The target is a PadR family transcriptional regulator from an unclassified Halobacteriales archaeon. The site is a largely helical surface of leucines and alanines, bordered by strand and loop residues and several charged side chains.

Target sequence: MSHQRLDETADETAAALVETLRSHGAGEEDPAAVTAEILTETERSIEDADPLQIDHGLVTQSLEELLLMFVGLRTNDASGKGIMEDLDRFLGVQPSPGTVYPTLHDLDERGLLDVHELVQTKEYLIDDEGAAAQALREAARQHRAMGQLFQRALEDIGDQ

Starting binder, a 63-residue minibinder: MAEEVIRLLDEFAKEYPENYREFKKLKFLFVLLLAELGPDSPKFQEAARAVLEFLRSFRERNQ

Backbone model:
Amino acid sequence: MSHQRLDETADETAAALVETLRSHGAGEEDPAAVTAEILTETERSIEDADPLQIDHGLVTQSLEELLLMFVGLRTNDASGKGIMEDLDRFLGVQPSPGTVYPTLHDLDERGLLDVHELVQTKEYLIDDEGAAAQALREAARQHRAMGQLFQRALEDIGDQ
Amino acid sequence: MAEEVIRLLDEFAKEYPENYREFKKLKFLFVLLLAELGPDSPKFQEAARAVLEFLRSFRERNQ
């Protein structure tokens, strides 16, 4: 199993932060470029990822955290349509609008997202950055724990 | 240093309302990095210094 080092993932986040600072106001770049870089590094760090494939059920179980990530990492407007495009583009899944939009509403009510209404659409922005980051950290911890549990069982069988 | 950067990002979002979204996005990235590396990481401290320099330069250009 690959050993994705925290430093390497943090290096991509740090590089994205610095590049965002340098290229601020540079114009019409891909609004999901930071997400794309994180996806690329994730695929590079996972052995046998060709490409990254995550089961739809797992995406649904972590939908809140995924929505926070996509909203927080976009450099421009994060409309519901844009967020659904990110799910498709990066994870290859298309949760129904009847699942995605109520989840965005719940996050807004809980103070994790803020909603700005425009003429024909709603735009989302992270409201409580600390709470959103903590939610992502907890999701990562839980999924890592499950993965390590399975990996340890495989190692014990192999040591037989 | 992390607390100072966060305070300044909040202050800049209020002082420069036309850049409100930009400072909120930067704050989110910064807080993510803090959560991943912790405040004592040399890489985090380097990023924090880069944000401080950016904010200083931004204020100079916009005063």

All structures and binding effects described here are model predictions, and experiments might show otherwise. The binder meets the target mainly through its second helix, with support from its third. Each variant adds binder mutations to the baseline, the best design so far, and is compared with it.

Lys24Asn with Phe28Ile gives a far worse predicted binder. In the baseline, Lys24 forms a salt bridge with target Glu129 and hydrogen-bonds to the Asp127 backbone, while Phe28 rests against target Gly72, Ile126, Glu129 and Ala132. The variant cannot be placed reliably on the target, so the loss of the charge, the ring or both may be responsible.

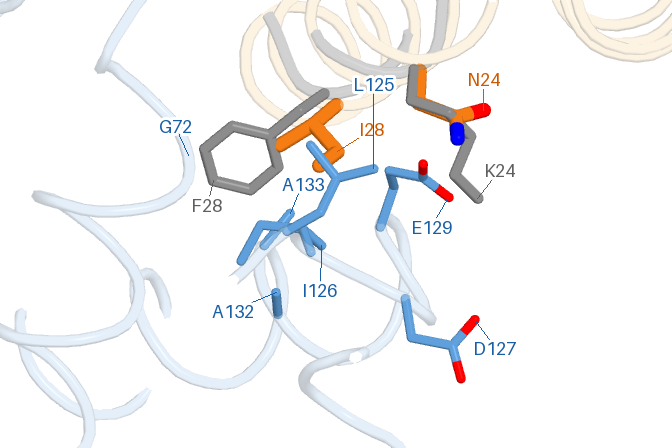
Lys24Asn and Phe28Ile, laid onto the baseline pose near target Gly72, Asp127 and Glu129, with old side chains gray, new ones orange and target residues blue. Only one of the repeated predictions is pictured each time, with dashes for its possible hydrogen bonds; the text goes by what most predictions agree on, which may be fewer bonds.

If Lys24Asp and Leu33Asp were made, binding would be expected to suffer severely. Again, no dependable pose emerges. Judging from the baseline, one aspartate would face the like charge of target Glu129, and the other would replace a nonpolar contact with target Thr13 and Ala14 by a charge that is costly to bury.

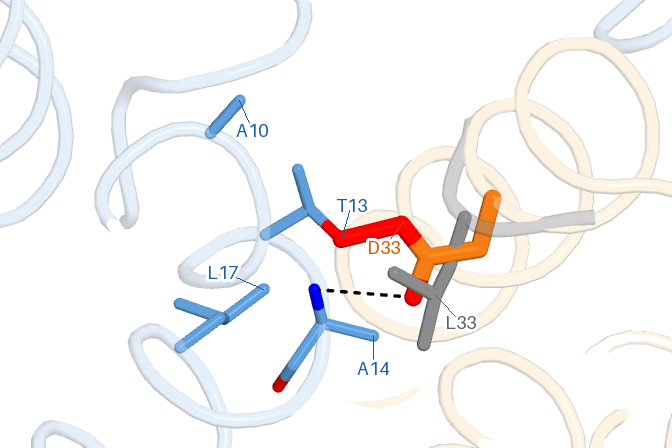
Leu33Asp beside target Ala10, Thr13, Ala14 and Leu17.

With Lys25Arg and Val31Tyr engineered in, the target is predicted to find the binder a tighter partner. Binder Lys25 hydrogen-bonds to the target backbone at Val71 and Arg74, whereas arginine lies against target Leu73 and Thr75. Binder Tyr31 keeps the valine's contact with target Glu129 and extends to Gly130. The added surface may outweigh a lost salt bridge between binder Arg21 and target Asp77, although neither mutation is tested alone. Both enter the baseline.

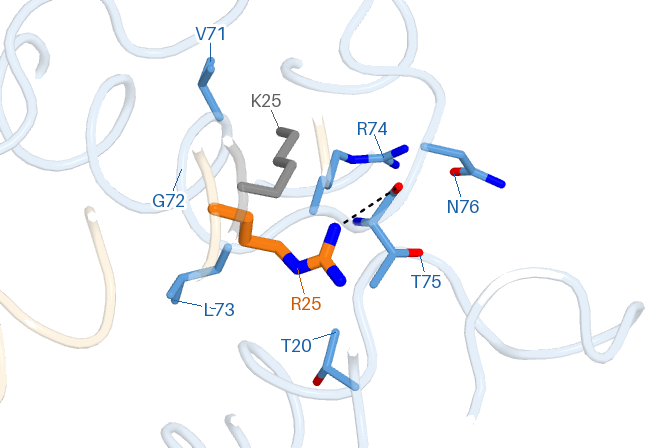
Lys25Arg beside target Thr20 and the segment from Val71 to Asn76.

Were the binder to take on Glu36Asn and Lys43Trp, the expected result would be essentially no change in binding. Binder Asn36 gains a hydrogen bond to target Asp11, where the glutamate only grazes Thr9. Binder Trp43 leans on target Arg5, giving up the lysine's contacts with Ala10 and the Leu6 backbone. Gains and losses may cancel, and neither mutation is kept.

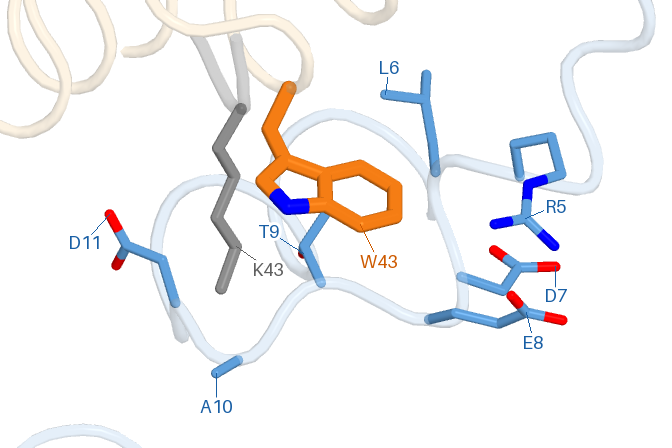
Lys43Trp beside target residues Arg5 to Asp11.

The predicted effect of Arg21Tyr and Arg25Lys is that binding gets weaker. Binder Tyr21 adds hydrogen bonds to target Asp77 and His116, while the restored Lys25 bonds to the target's Arg74 backbone but lacks the arginine's packing against Leu73 and Thr75. Binder Tyr20 also parts from target Leu125. The new hydrogen bonds apparently do not repay the lost packing.

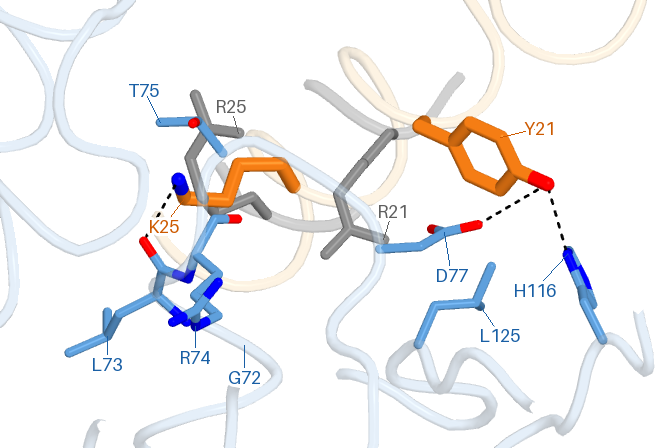
Arg21Tyr and Arg25Lys near target Arg74, Thr75, Asp77 and His116.

Phe12His with Ser41Asn gives a better predicted binder. Position 12 lies in the binder's first helix and position 41 in a loop, and neither touches the target consistently before or after. The contacts do not explain the gain, though an effect on the binder's own fold is possible. Both mutations are carried forward.

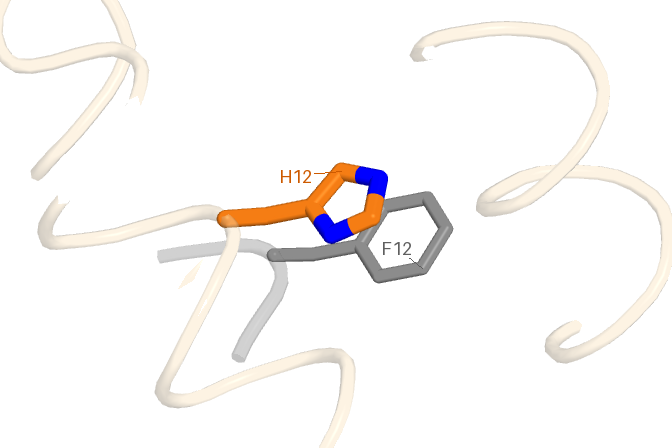
Phe12His, with no target residue near enough to be drawn.

If Lys24Glu and Ala50Phe were made, predicted binding would be greatly impaired. Binder Glu24 puts a negative charge close to target Glu129, replacing the salt bridge and losing the bond to the Asp127 backbone. In the binder's third helix, Phe50 reaches target Val18, where alanine only brushes Leu21. Repulsion is a plausible cause, consistent with the earlier losses of Lys24, but the bulky ring may contribute.

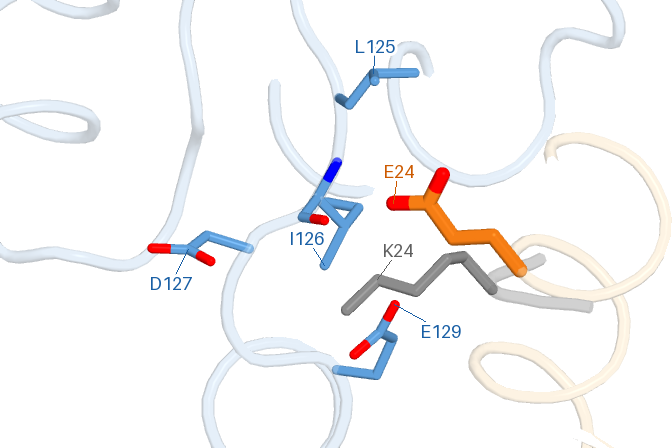
Lys24Glu beside target Leu125, Ile126, Asp127 and Glu129.

With Arg25Lys and Phe28Leu engineered in, the target is predicted to find the binder a much looser partner. In the current baseline, Arg25 hydrogen-bonds to target Thr20 and the backbone of Leu73 and Arg74; of these bonds, lysine retains only that to Leu73. Binder Leu28 picks up target Ala133 but loses Ile126 and Ala132. Each smaller side chain seems to span less of its site.

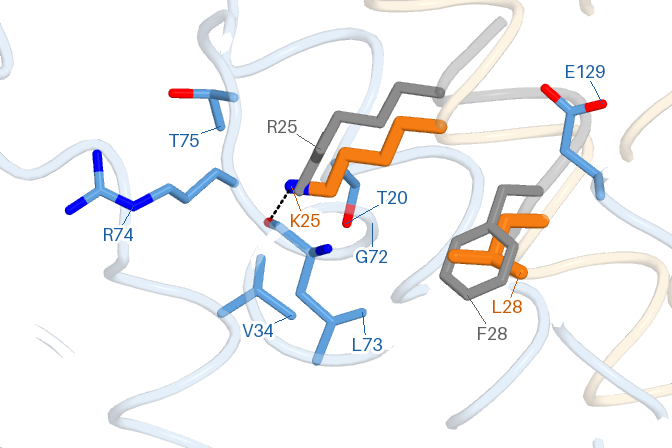
Arg25Lys and Phe28Leu near target Thr20, Gly72, Leu73, Arg74 and Glu129.

Were the binder to take on Tyr20Ile and Lys24His, the expected result would be reduced binding. Binder Ile20 meets target His116 and Leu125, as the tyrosine does. Binder His24 hydrogen-bonds to target Glu129 and the Ile126 backbone, but the salt bridge and the bond to Asp127 disappear. A mostly neutral histidine appears to be only a partial substitute for lysine.

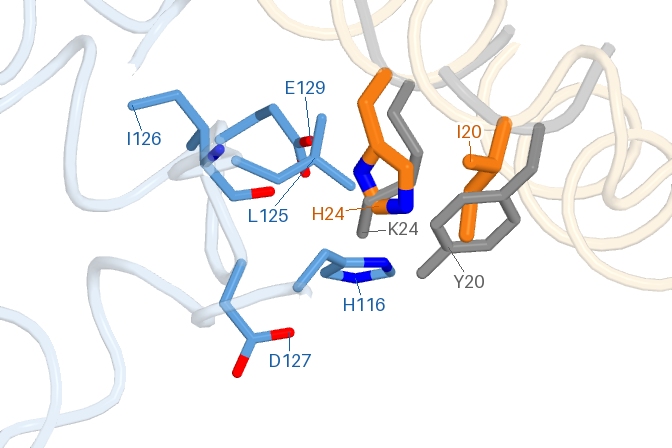
Tyr20Ile and Lys24His near target His116, Leu125, Ile126 and Glu129.

The predicted effect of Ala35Val and Ala50Ile is that binding gets stronger. Binder Val35 preserves the alanine's packing and backbone hydrogen bond with target Arg137, and its branched side chain also reaches Ala133 and Gln134. Binder Ile50, like the alanine, only skims target Leu21. The contacts suggest better filling at position 35, although the two effects are not separated. Both mutations join the baseline.

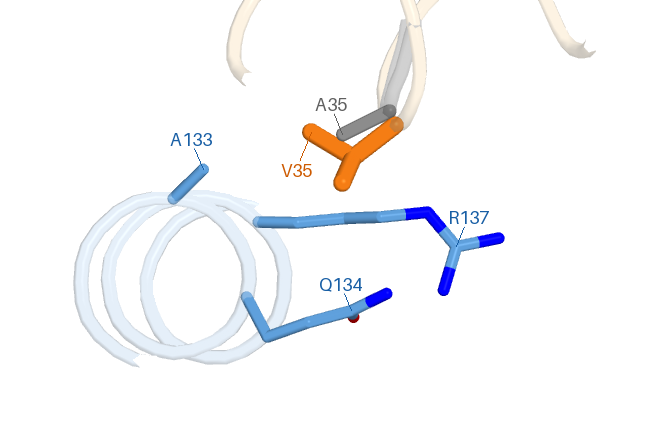
Ala35Val beside target Ala133, Gln134 and Arg137.

Leu32Phe with Phe54Tyr gives a far worse predicted binder. Binder Leu32 sits between target Thr13 and Ala133, and phenylalanine exchanges Ala133 for Leu136. Binder Tyr54 gains a hydrogen bond to target His24 but leaves Leu21. The ring at position 32 may be too bulky between the target helices, or the new hydroxyl may draw residue 54 away from useful nonpolar packing.

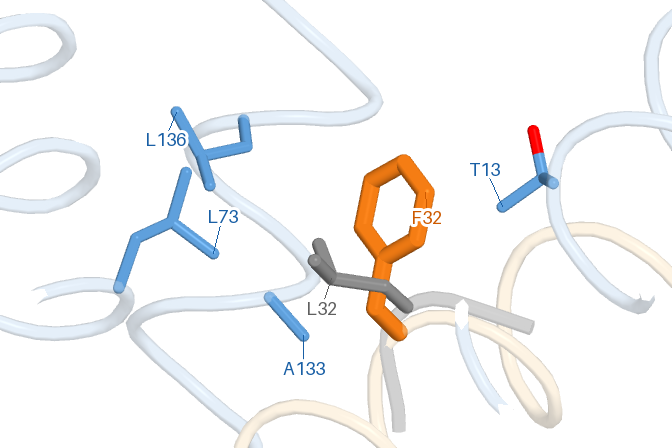
Leu32Phe among target Thr13, Leu73, Ala133 and Leu136.

If Glu22Gln and Leu29Ile were made, binding would be expected to stay about the same. Binder residue 22 hardly engages the target in either form. Binder Ile29 keeps target Leu17 and adds Thr20, Leu21 and Leu73, but binder Arg25 loses its hydrogen bonds to target Thr20 and Arg74. The extra packing may simply offset those bonds, and the baseline stands.

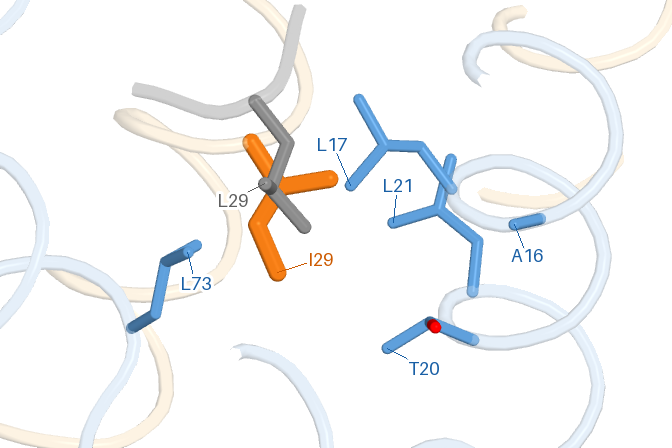
Leu29Ile among target Leu17, Thr20, Leu21 and Leu73.

With Leu29Phe and Lys43Glu engineered in, the target is predicted to find the binder a looser partner. Binder Phe29 reaches beyond target Leu17 to Val34 and Leu73, while binder Arg25 loses its bonds to target Thr20 and Leu73. The charge reversal at position 43 removes a salt bridge with target Asp11. Either crowding by the ring or the lost charge pair could account for the decline.

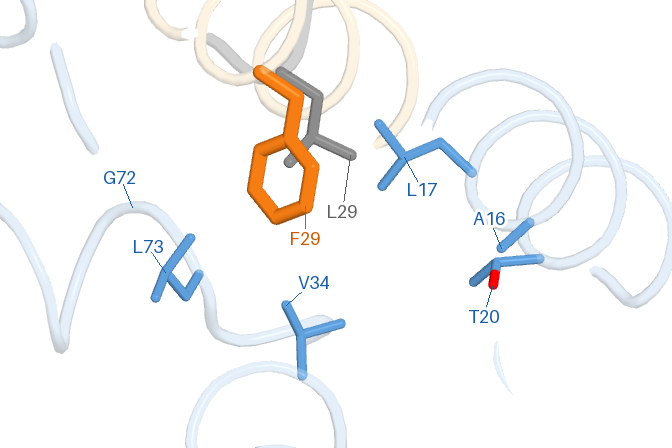
Leu29Phe among target Leu17, Thr20, Val34 and Leu73.

Were the binder to take on Ala47Ser and Ile50Met, the expected result would be reduced binding. In the binder's third helix, residue 47 remains at the fringe of target Leu17, and Met50 trades a glancing contact with target Leu21 for packing against Val18. Binder Tyr20 loses target His116, but the local contacts offer no clear explanation.

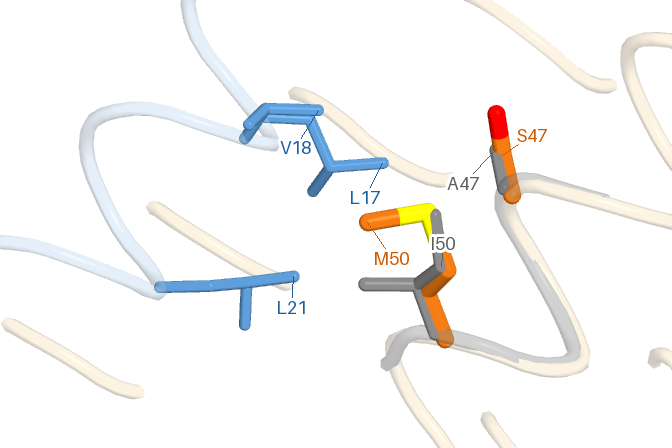
Ala47Ser and Ile50Met near target Leu17, Val18 and Leu21.

The predicted effect of Arg25Gln and Val35Ala is that binding gets weaker. Binder Gln25 holds the target's Leu73 backbone but no longer engages Thr20, Arg74 or Thr75. Returning to alanine at position 35 forfeits target Ala133 and Gln134. Both mutations shorten a side chain and shrink its footprint, so both may contribute.

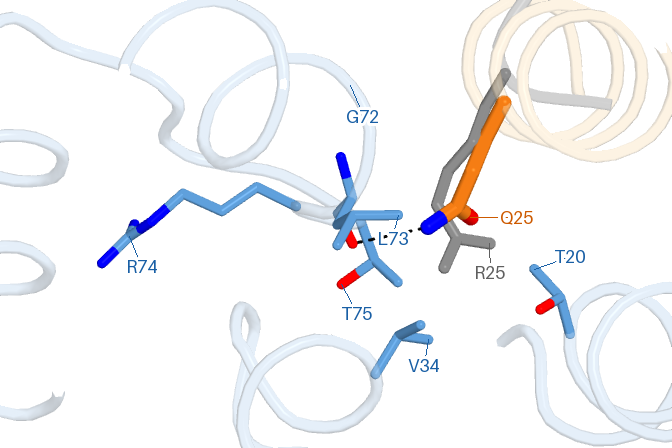
Arg25Gln near target Thr20, Leu73, Arg74 and Thr75.

Arg25Lys with Tyr31Met gives a worse predicted binder. Binder Lys25 hydrogen-bonds to the target backbone at Val71, Arg74 and Asn76, but lacks the arginine's bonds to Thr20 and Leu73. Binder Met31 touches target Glu129 and Gly130, just as tyrosine does. The variant is not short of contacts, so the broad, flat groups of arginine and tyrosine may simply fit better.

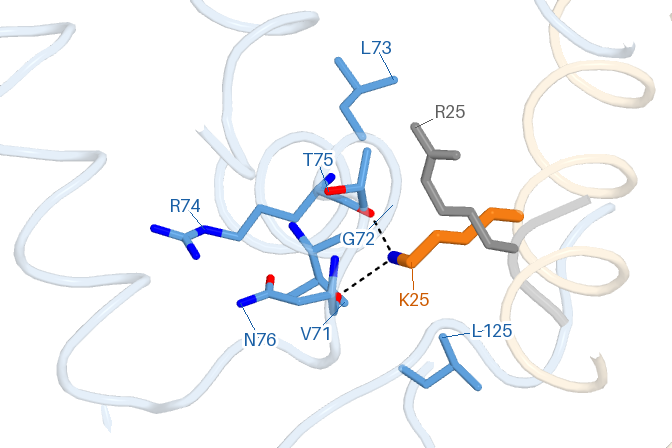
Arg25Lys beside target Leu125 and the segment from Val71 to Asn76.

If Leu26Val and Phe28Leu were made, predicted binding would be severely compromised. Binder Val26 still meets target Leu17 and Leu21, while binder Leu28 again loses target Ile126 and gains Ala133. Nearby, the hydrogen bonds from binder Lys24 to target Asp127 and from binder Arg25 to target Thr20 disappear. Smaller side chains at the center may seat the helix differently and disturb these polar contacts.

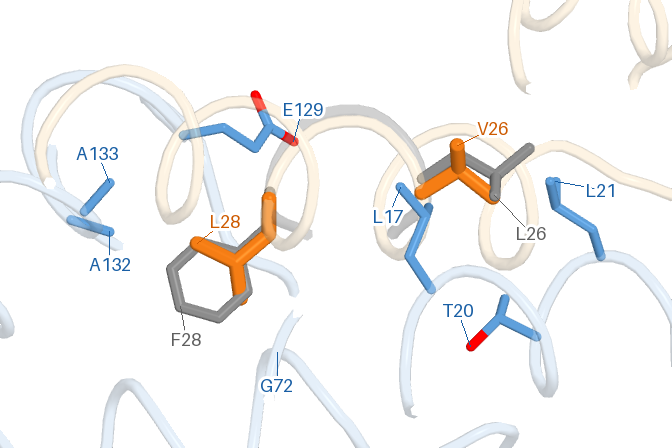
Leu26Val and Phe28Leu near target Leu17, Leu21, Gly72, Glu129 and Ala133.

The best design overall carries Phe12His, Lys25Arg, Val31Tyr, Ala35Val, Ser41Asn and Ala50Ile, and it is predicted to be a far better binder than the starting design.

Final binder: MAEEVIRLLDEHAKEYPENYREFKRLKFLFYLLLVELGPDNPKFQEAARIVLEFLRSFRERNQ

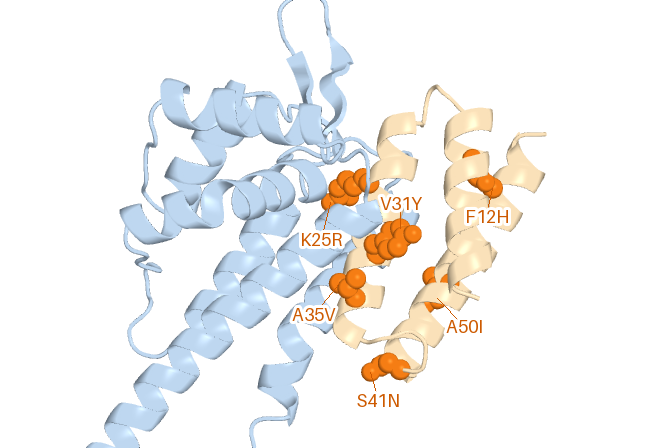
The final complex, with the target pale blue, the binder pale orange and the side chains that differ from the start as orange spheres.

For this target, the predictions favor a binder helix with a nonpolar center flanked by positive charges. Binder Leu26, Leu29, Leu32, Leu33 and Leu37 cover the target helix from Ala10 to Leu21, supported by binder Val51 and Phe54, while the Phe28 ring spans target Gly72, Ile126 and Ala132. Binder Lys24 and Lys27 pair with target Glu129, binder Arg21 with target Glu123, and binder Lys43 with target Asp11. Arginine at position 25 links target Thr20 to the Leu73 and Arg74 backbone. The favored design also has tyrosine at position 20 against target His116 and Leu125, and extends along the target helix from Glu129 to Arg137 with tyrosine at 31 and valine at 35. Its His12, Asn41 and Ile50 accompany predicted gains with little or no target contact.

Because the mutations come in pairs, preferences at single positions remain inferences. The most consistent are that every variant replacing binder Lys24, Arg25 or Phe28 fares worse. The predictions also disfavor variants with acidic residues at binder positions 24, 33 or 43, or with phenylalanine in place of leucine at 29 or 32. They favor added packing that leaves the central ring, the salt bridges to target Glu129 and the hydrogen bond to the Asp127 backbone in place.